Engineer: What surface of the target does the binder cover?

Analyst: A patch of helices and neighbouring loops on a Novosphingobium protein, the microcin J25-processing protein McjB C-terminal domain-containing protein. The structures and binding changes discussed here come from computation, not measurement.

Engineer: The target sequence is: MALLSRSNADFEPLERHYKTGLLVQSAGIEVPQTCGENNDGVHEVAPVSGNWRQALAFGAAFLKSRRDLKRRTARELLDRRPESLALPTKSVLPREVAARINGTIAQAALIFGTFDRCLPKALALSRLVLAHGYQPTIVFGVTGRPFSAHCWTRVGNVLLAESESRIRNYTPILAT

The starting nanobody, numbered sequentially like the target, is: EVQLVESGGGLVQAGGSLRLSCVASGITYSDSPRAWYRQPPGNERDWVATIWDGVTYYADSVKGRFTVSRDNAKNTLYLQMNSLEPEDTATYYCWDSDSNIWGQGTLVTVSS

Predicted structure:
């Protein structure tokens, strides 16, 4: 759907249309109540020491995703992800692998700064997770008054580089 | 037209070594993740190793025994398999992430 192909800052077109009331209320389009996603049972894992070479690859992928989003829509980039096709990758992420991935991202932040743009972060994190042989899911969530949108990455019920408290108030509308 | 062609499989005794090759054509995926997967007889495909931007990643079951590498001039992905065990018996597949294309597979049989 056109709304879901847009970022908010990374979703700028959705936010702009929501603020004017054009798409969400006038068209009645929302809705992915059929998403099936909810925040119950997802949990975060504390980081341990990660891998500096992987941290560099992650940071480079984040910067590339930020640049790509200036030229392409979020939908185009999501559709080009390898995980958008059925892959024989694992869907259960061991705690120790999750902790190392979170540590790798923390190490990358020491070099590249805070990863505060959620969609480029999610795109780069998807590649890192796939590189470890696991199946990532990017979840998009919204709040209503005032409107806010956010996205985060999980593997099974494990959150990566994201806190439970931050996502608690977002209603998932898409998991891809 | 992107194609991946694996070769180098065969029969080998436990403790032995093999080197698999995967030649890609129709390319410009030199900085994309490329991976080896394997499908043991009667089981699902399982991840083995990935190379992405010069960084290598390994499943725990092969770490220390297998080495993935890439020759960009030949557009070829390699898997050096040492200290082979019967549980390494599988069809090995090459995969390119950006095209999401698989090769045809090459059978490796490790006898005891």

How do they meet?

Analyst: The binder's CDR2 lies across target Gln54, Ala57, Leu128, Ala131 and His132. CDR1 and CDR3 reach target Arg127, while the framework leans on target Pro88. Each mutant is compared with the parent, the best design so far.

Engineer: Take leucine in place of Asp53 in CDR2, where the aspartate has no lasting target contact.

Analyst: Predicted affinity rises sharply, and this becomes the parent. Leucine rests on target Ala57, and binder Asp31 gains contact with target Lys64. A hydrophobic side chain probably suits alanine's methyl group better than a charge does.

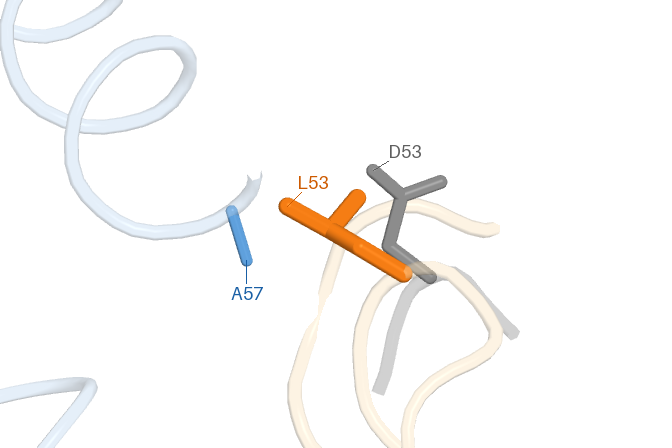
Leucine (orange, new) in place of Asp53 (gray, old), beside target Ala57 (blue). In every panel, a dashed line is a polar contact in that particular model; the text follows the consensus of the predictions, so the two can differ.

Engineer: What about proline in place of Leu53, which touches target Ala57?

Analyst: The mutant is predicted to bind much more weakly, so leucine stays. No reliable pose emerges; proline's rigid backbone may distort CDR2.

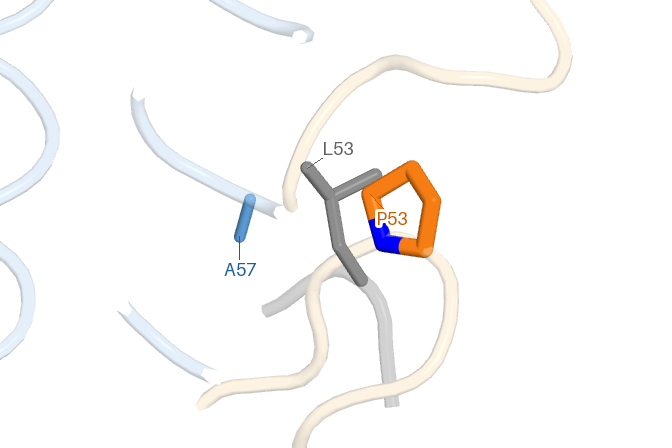
Proline in place of Leu53, with target Ala57.

Engineer: And phenylalanine in place of Leu53, at that same Ala57 contact?

Analyst: It is predicted to be tolerated, without displacing the parent. The ring reaches target Ala57 and Ala60, but binder Tyr37 leaves target Pro88 and binder Gly54 loses its backbone hydrogen bond to target Arg53. Gains and losses may cancel.

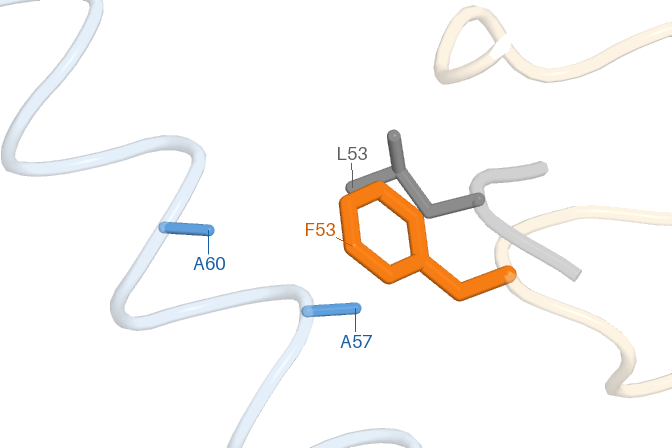
Phenylalanine in place of Leu53, with target Ala57 and Ala60.

Engineer: Consider isoleucine in place of Leu53 with leucine in place of Tyr57. In CDR2, the old leucine meets target Ala57, and the tyrosine covers target Gln54, Leu128, Ala131 and His132.

Analyst: The modelled interface deteriorates greatly, and both are dropped. The binder adopts another pose, with Ile53 against target Ala74 and Phe140, and Leu57 against target Tyr18 and Phe147. Losing the aromatic ring may unseat it, though neither substitution is isolated.

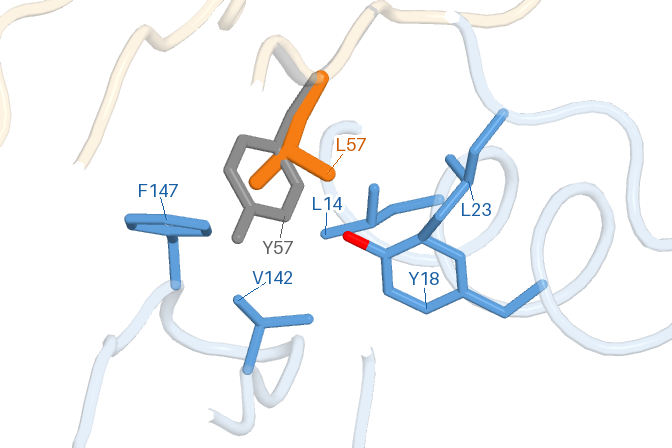
Leucine in place of Tyr57, with the old binder laid onto the new pose, near target Tyr18 and Phe147.

Engineer: In CDR1, what about leucine in place of Pro33, which lies against target Arg127?

Analyst: This is predicted to bind more tightly and becomes the parent. Leucine reaches target Leu130 and Ala131. That nonpolar contact apparently outweighs losing binder Asp31's contact and Gly54's hydrogen bond.

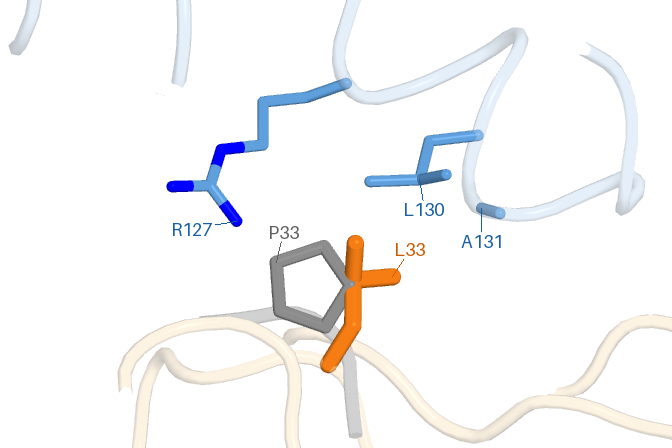
Leucine in place of Pro33, with target Arg127, Leu130 and Ala131.

Engineer: Take arginine in place of Leu33 with asparagine in place of Asp98. The leucine touches target Leu130 and Ala131; the CDR3 aspartate forms a salt bridge with target Arg127.

Analyst: The pair is predicted to be very damaging, so the parent stands. The pose becomes uncertain. Adding positive charge and removing negative charge near Arg127 could cause repulsion, but the effects cannot be separated.

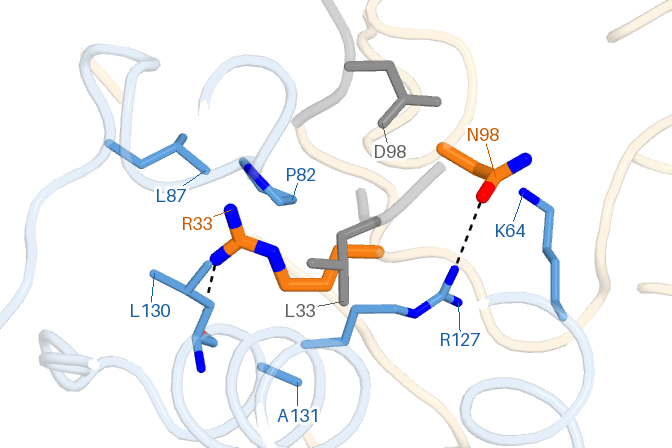
Arginine in place of Leu33 and asparagine in place of Asp98, with target Arg127, Leu130 and Ala131.

Engineer: And arginine in place of Ser97, a CDR3 residue that hydrogen-bonds to target Arg127 in this parent?

Analyst: Predicted affinity falls steeply, and serine stays. No dependable pose is found. A bulky cation probably crowds and repels the target's arginine.

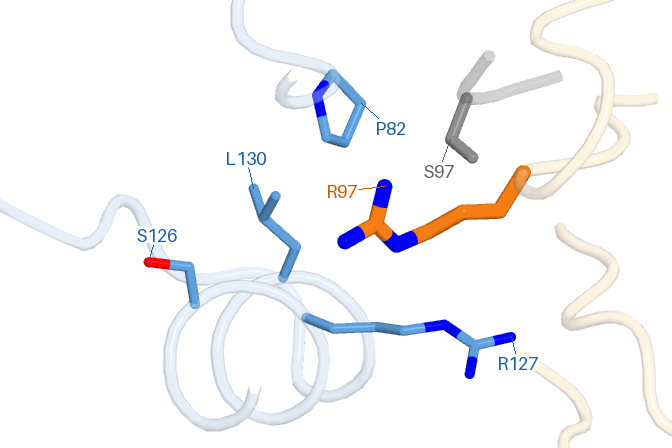
Arginine in place of Ser97, with target Pro82, Arg127 and Leu130.

Engineer: What about glutamate in place of Asp98, the salt-bridge partner of target Arg127?

Analyst: Predicted affinity holds steady, and the parent is kept. Glutamate makes the same bridge despite its extra length.

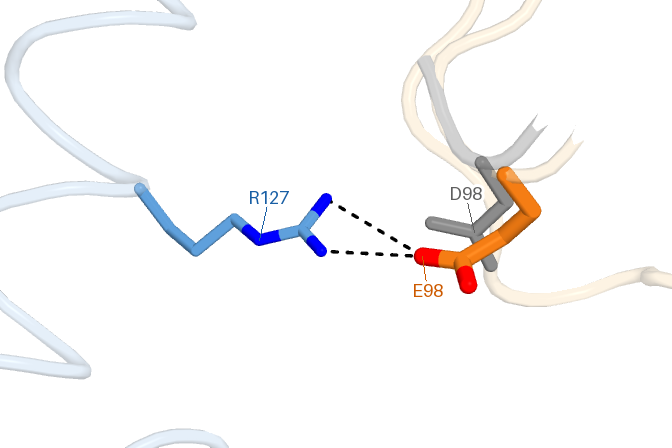
Glutamate in place of Asp98, with target Arg127.

Engineer: And tryptophan in place of Asp98, at that same bridge?

Analyst: It is predicted to be harmless, though not adopted. Tryptophan finds no stable target contact, suggesting the bridge contributes little. Exposed ion pairs often barely repay the cost of shedding water.

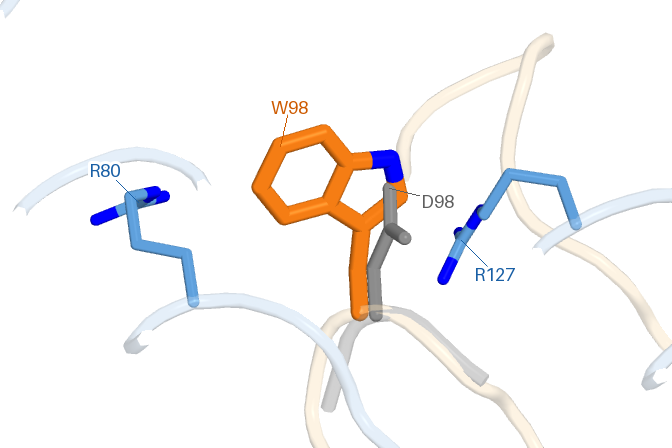
Tryptophan in place of Asp98, with target Arg80 and Arg127.

Engineer: Consider aspartate in place of Thr50 with phenylalanine in place of Tyr57. The CDR2 threonine touches target Ala131 and hydrogen-bonds to its backbone; the tyrosine spans target Gln54, Leu128, Ala131 and His132.

Analyst: The modelled interface deteriorates badly, and neither is kept. There is no trustworthy pose. Aspartate may bury a charge while removing a hydrogen-bond donor, though tyrosine's lost hydroxyl could also matter.

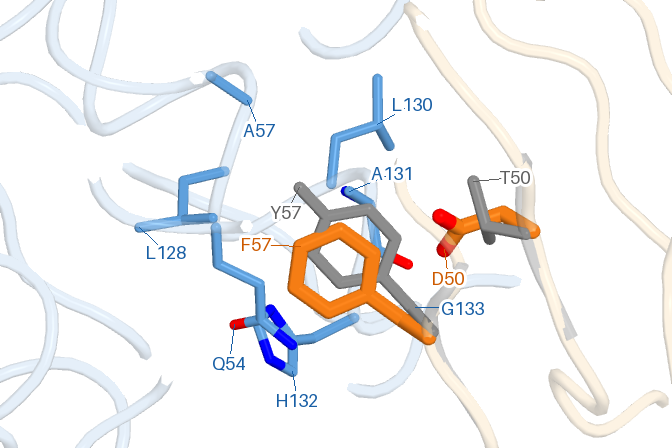
Aspartate in place of Thr50 and phenylalanine in place of Tyr57, laid onto the parent's pose, near target Leu128, Ala131 and His132.

Engineer: What about aspartate in place of Trp52, whose CDR2 ring covers target Ala57, Ala61, Arg127 and Leu128?

Analyst: Predicted affinity barely moves, and tryptophan stays. Asp52 forms a salt bridge with target Arg127, which also gains a backbone hydrogen bond from binder Asp31. Binder Ser97 and Asp98 release that arginine, and Asn100 leaves target Leu85. The new polar contacts may offset the losses.

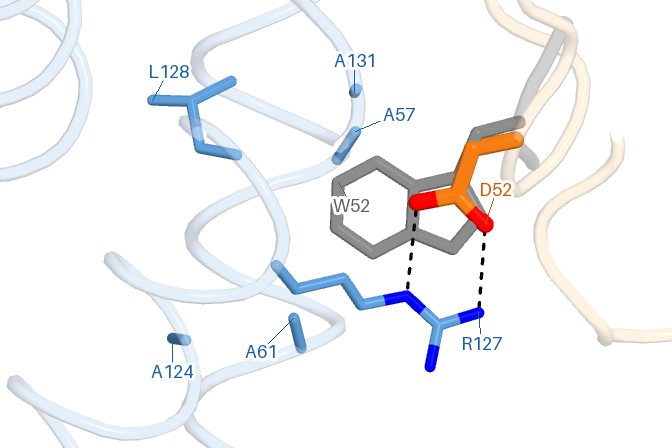
Aspartate in place of Trp52, with target Ala57, Ala61, Arg127 and Leu128.

Engineer: Take isoleucine in place of Leu33, beside target Leu130 and Ala131, with glutamine in place of Asp98, which bridges to target Arg127.

Analyst: Together they are predicted to be tolerated, leaving the parent unchanged. Isoleucine touches target Arg127 and Leu130, while glutamine has no persistent partner. Again the bridge looks dispensable.

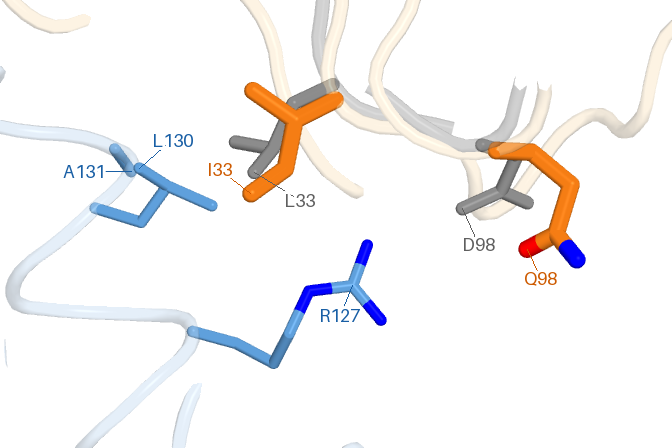
Isoleucine in place of Leu33 and glutamine in place of Asp98, with target Arg127, Leu130 and Ala131.

Engineer: And tyrosine in place of Thr50 with arginine in place of Leu53? The old residues meet target Ala131 and Ala57, respectively.

Analyst: This mutant is predicted to bind far more weakly and is discarded. Its placement is unresolved. Tyrosine may be too large, or arginine unwelcome on an already basic surface.

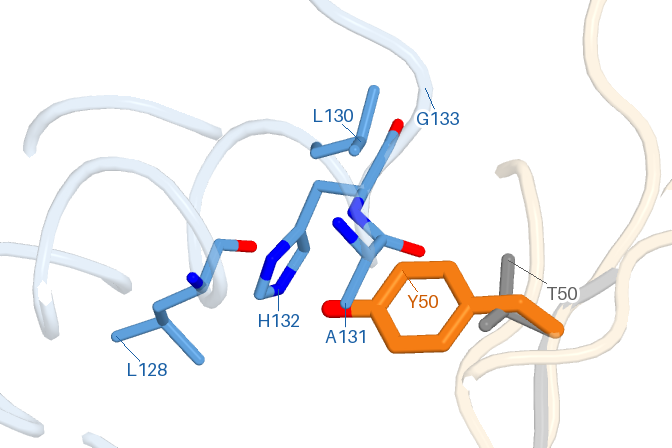
Tyrosine in place of Thr50, laid onto the parent's pose, near target Ala131, His132 and Gly133.

Engineer: Consider glutamine in place of Leu33 with tryptophan in place of Tyr57. The leucine contacts target Leu130 and Ala131; the tyrosine, target Gln54, Leu128, Ala131 and His132.

Analyst: The modelled interface improves, giving a new parent. Glutamine touches target Ala131 and hydrogen-bonds to the backbone there and at Arg127. Tryptophan keeps tyrosine's contacts and adds hydrogen bonds to target Gln54 and His132. Binder Trp52 leaves target Leu128, and Asp98 loses its bridge. The added bonds plausibly explain the gain, but neither substitution earns credit alone.

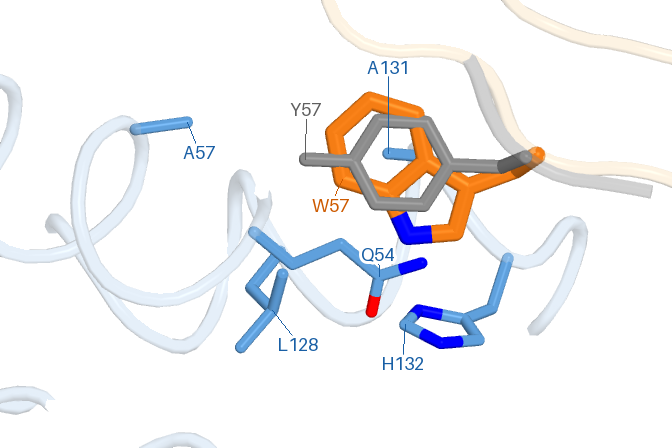
Tryptophan in place of Tyr57, with target Gln54, Leu128, Ala131 and His132.

Engineer: What about serine in place of Trp52 with aspartate in place of Asn100? The ring contacts target Ala57, Ala61 and Arg127; the CDR3 asparagine grazes target Pro82, Leu85 and Leu87.

Analyst: The pair is predicted to be very harmful and is dropped. Serine hydrogen-bonds to target Arg127, and Asp100 skims target Arg80, Arg81 and Pro82. Binder Asp31 and Asp98 engage target Lys64, but binder Asp46 loses its bridge to target Lys90, and Trp95 leaves target Leu130. Perhaps serine, unlike aspartate, cannot compensate for the missing ring, though Asp100 may contribute.

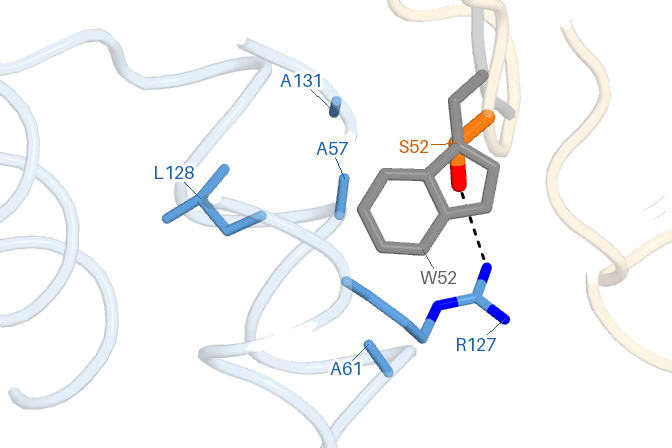
Serine in place of Trp52, with target Ala57, Ala61 and Arg127.

Engineer: And histidine in place of Trp57, which hydrogen-bonds to target Gln54 and His132 and covers Leu128 and Ala131?

Analyst: Predicted affinity falls, so tryptophan stays. Histidine touches only target Gln54 and Ala131, without those bonds, although binder Trp52 regains target Leu128. The smaller ring probably cannot span the patch.

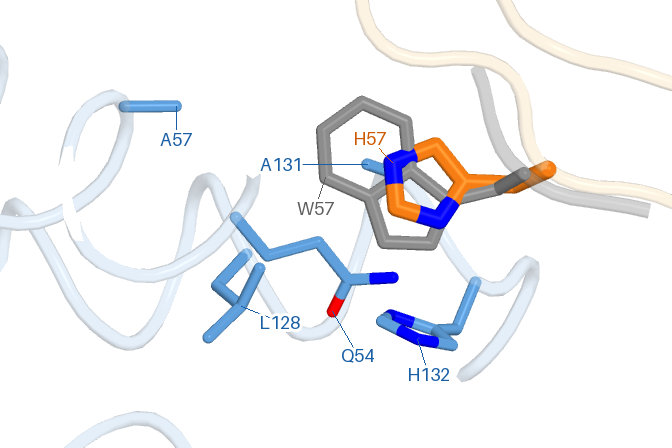
Histidine in place of Trp57, with target Gln54, Leu128, Ala131 and His132.

Engineer: What about serine in place of Asn100, which brushes target Pro82, Leu85 and Leu87?

Analyst: Predicted affinity is essentially unchanged, and the parent stays. Serine just skims target Pro82 and Leu85, so this position seems peripheral.

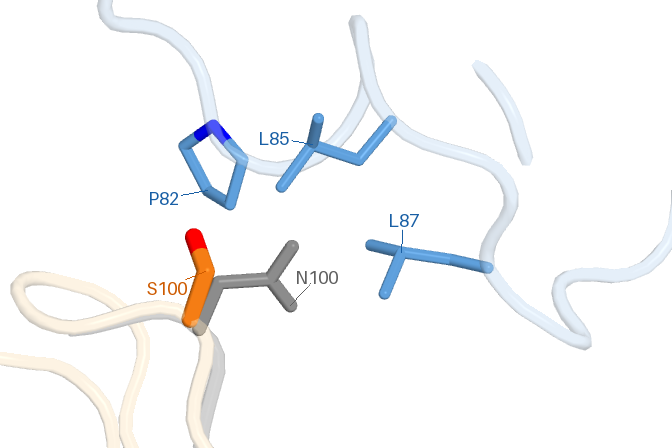
Serine in place of Asn100, with target Pro82, Leu85 and Leu87.

Engineer: Which design is best overall?

Analyst: The one carrying Gln33, Leu53 and Trp57, which is predicted to bind far more tightly than the start, with a confidently modelled interface. Its sequence is: EVQLVESGGGLVQAGGSLRLSCVASGITYSDSQRAWYRQPPGNERDWVATIWLGVTWYADSVKGRFTVSRDNAKNTLYLQMNSLEPEDTATYYCWDSDSNIWGQGTLVTVSS

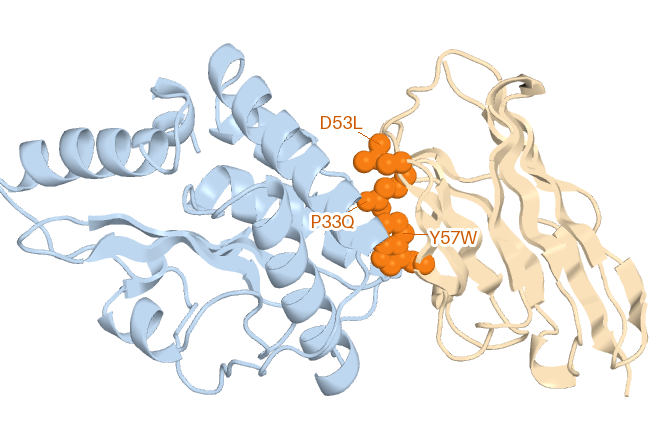
The final complex, with the target pale blue, the binder pale orange and side chains differing from the start as orange spheres.

Engineer: What does this target want from a binder?

Analyst: The predictions favor leucine or phenylalanine at binder position 53, against target Ala57, and a large aromatic at 57, spanning target Gln54 to His132. Position 33 should reach the helix around target Leu130 and Ala131, with leucine or, alongside Trp57, hydrogen-bonding glutamine. Position 52 accepts tryptophan or an aspartate paired with target Arg127.

They also favor keeping Thr50 on target Ala131, although it changes only in double mutants. The framework contacts with target Pro88 and His132 remain in the best design but are untested. Positions 98 and 100 allow some latitude. Avoid proline at 53, small side chains at 57, and added positive charge near target Arg127, especially at 97.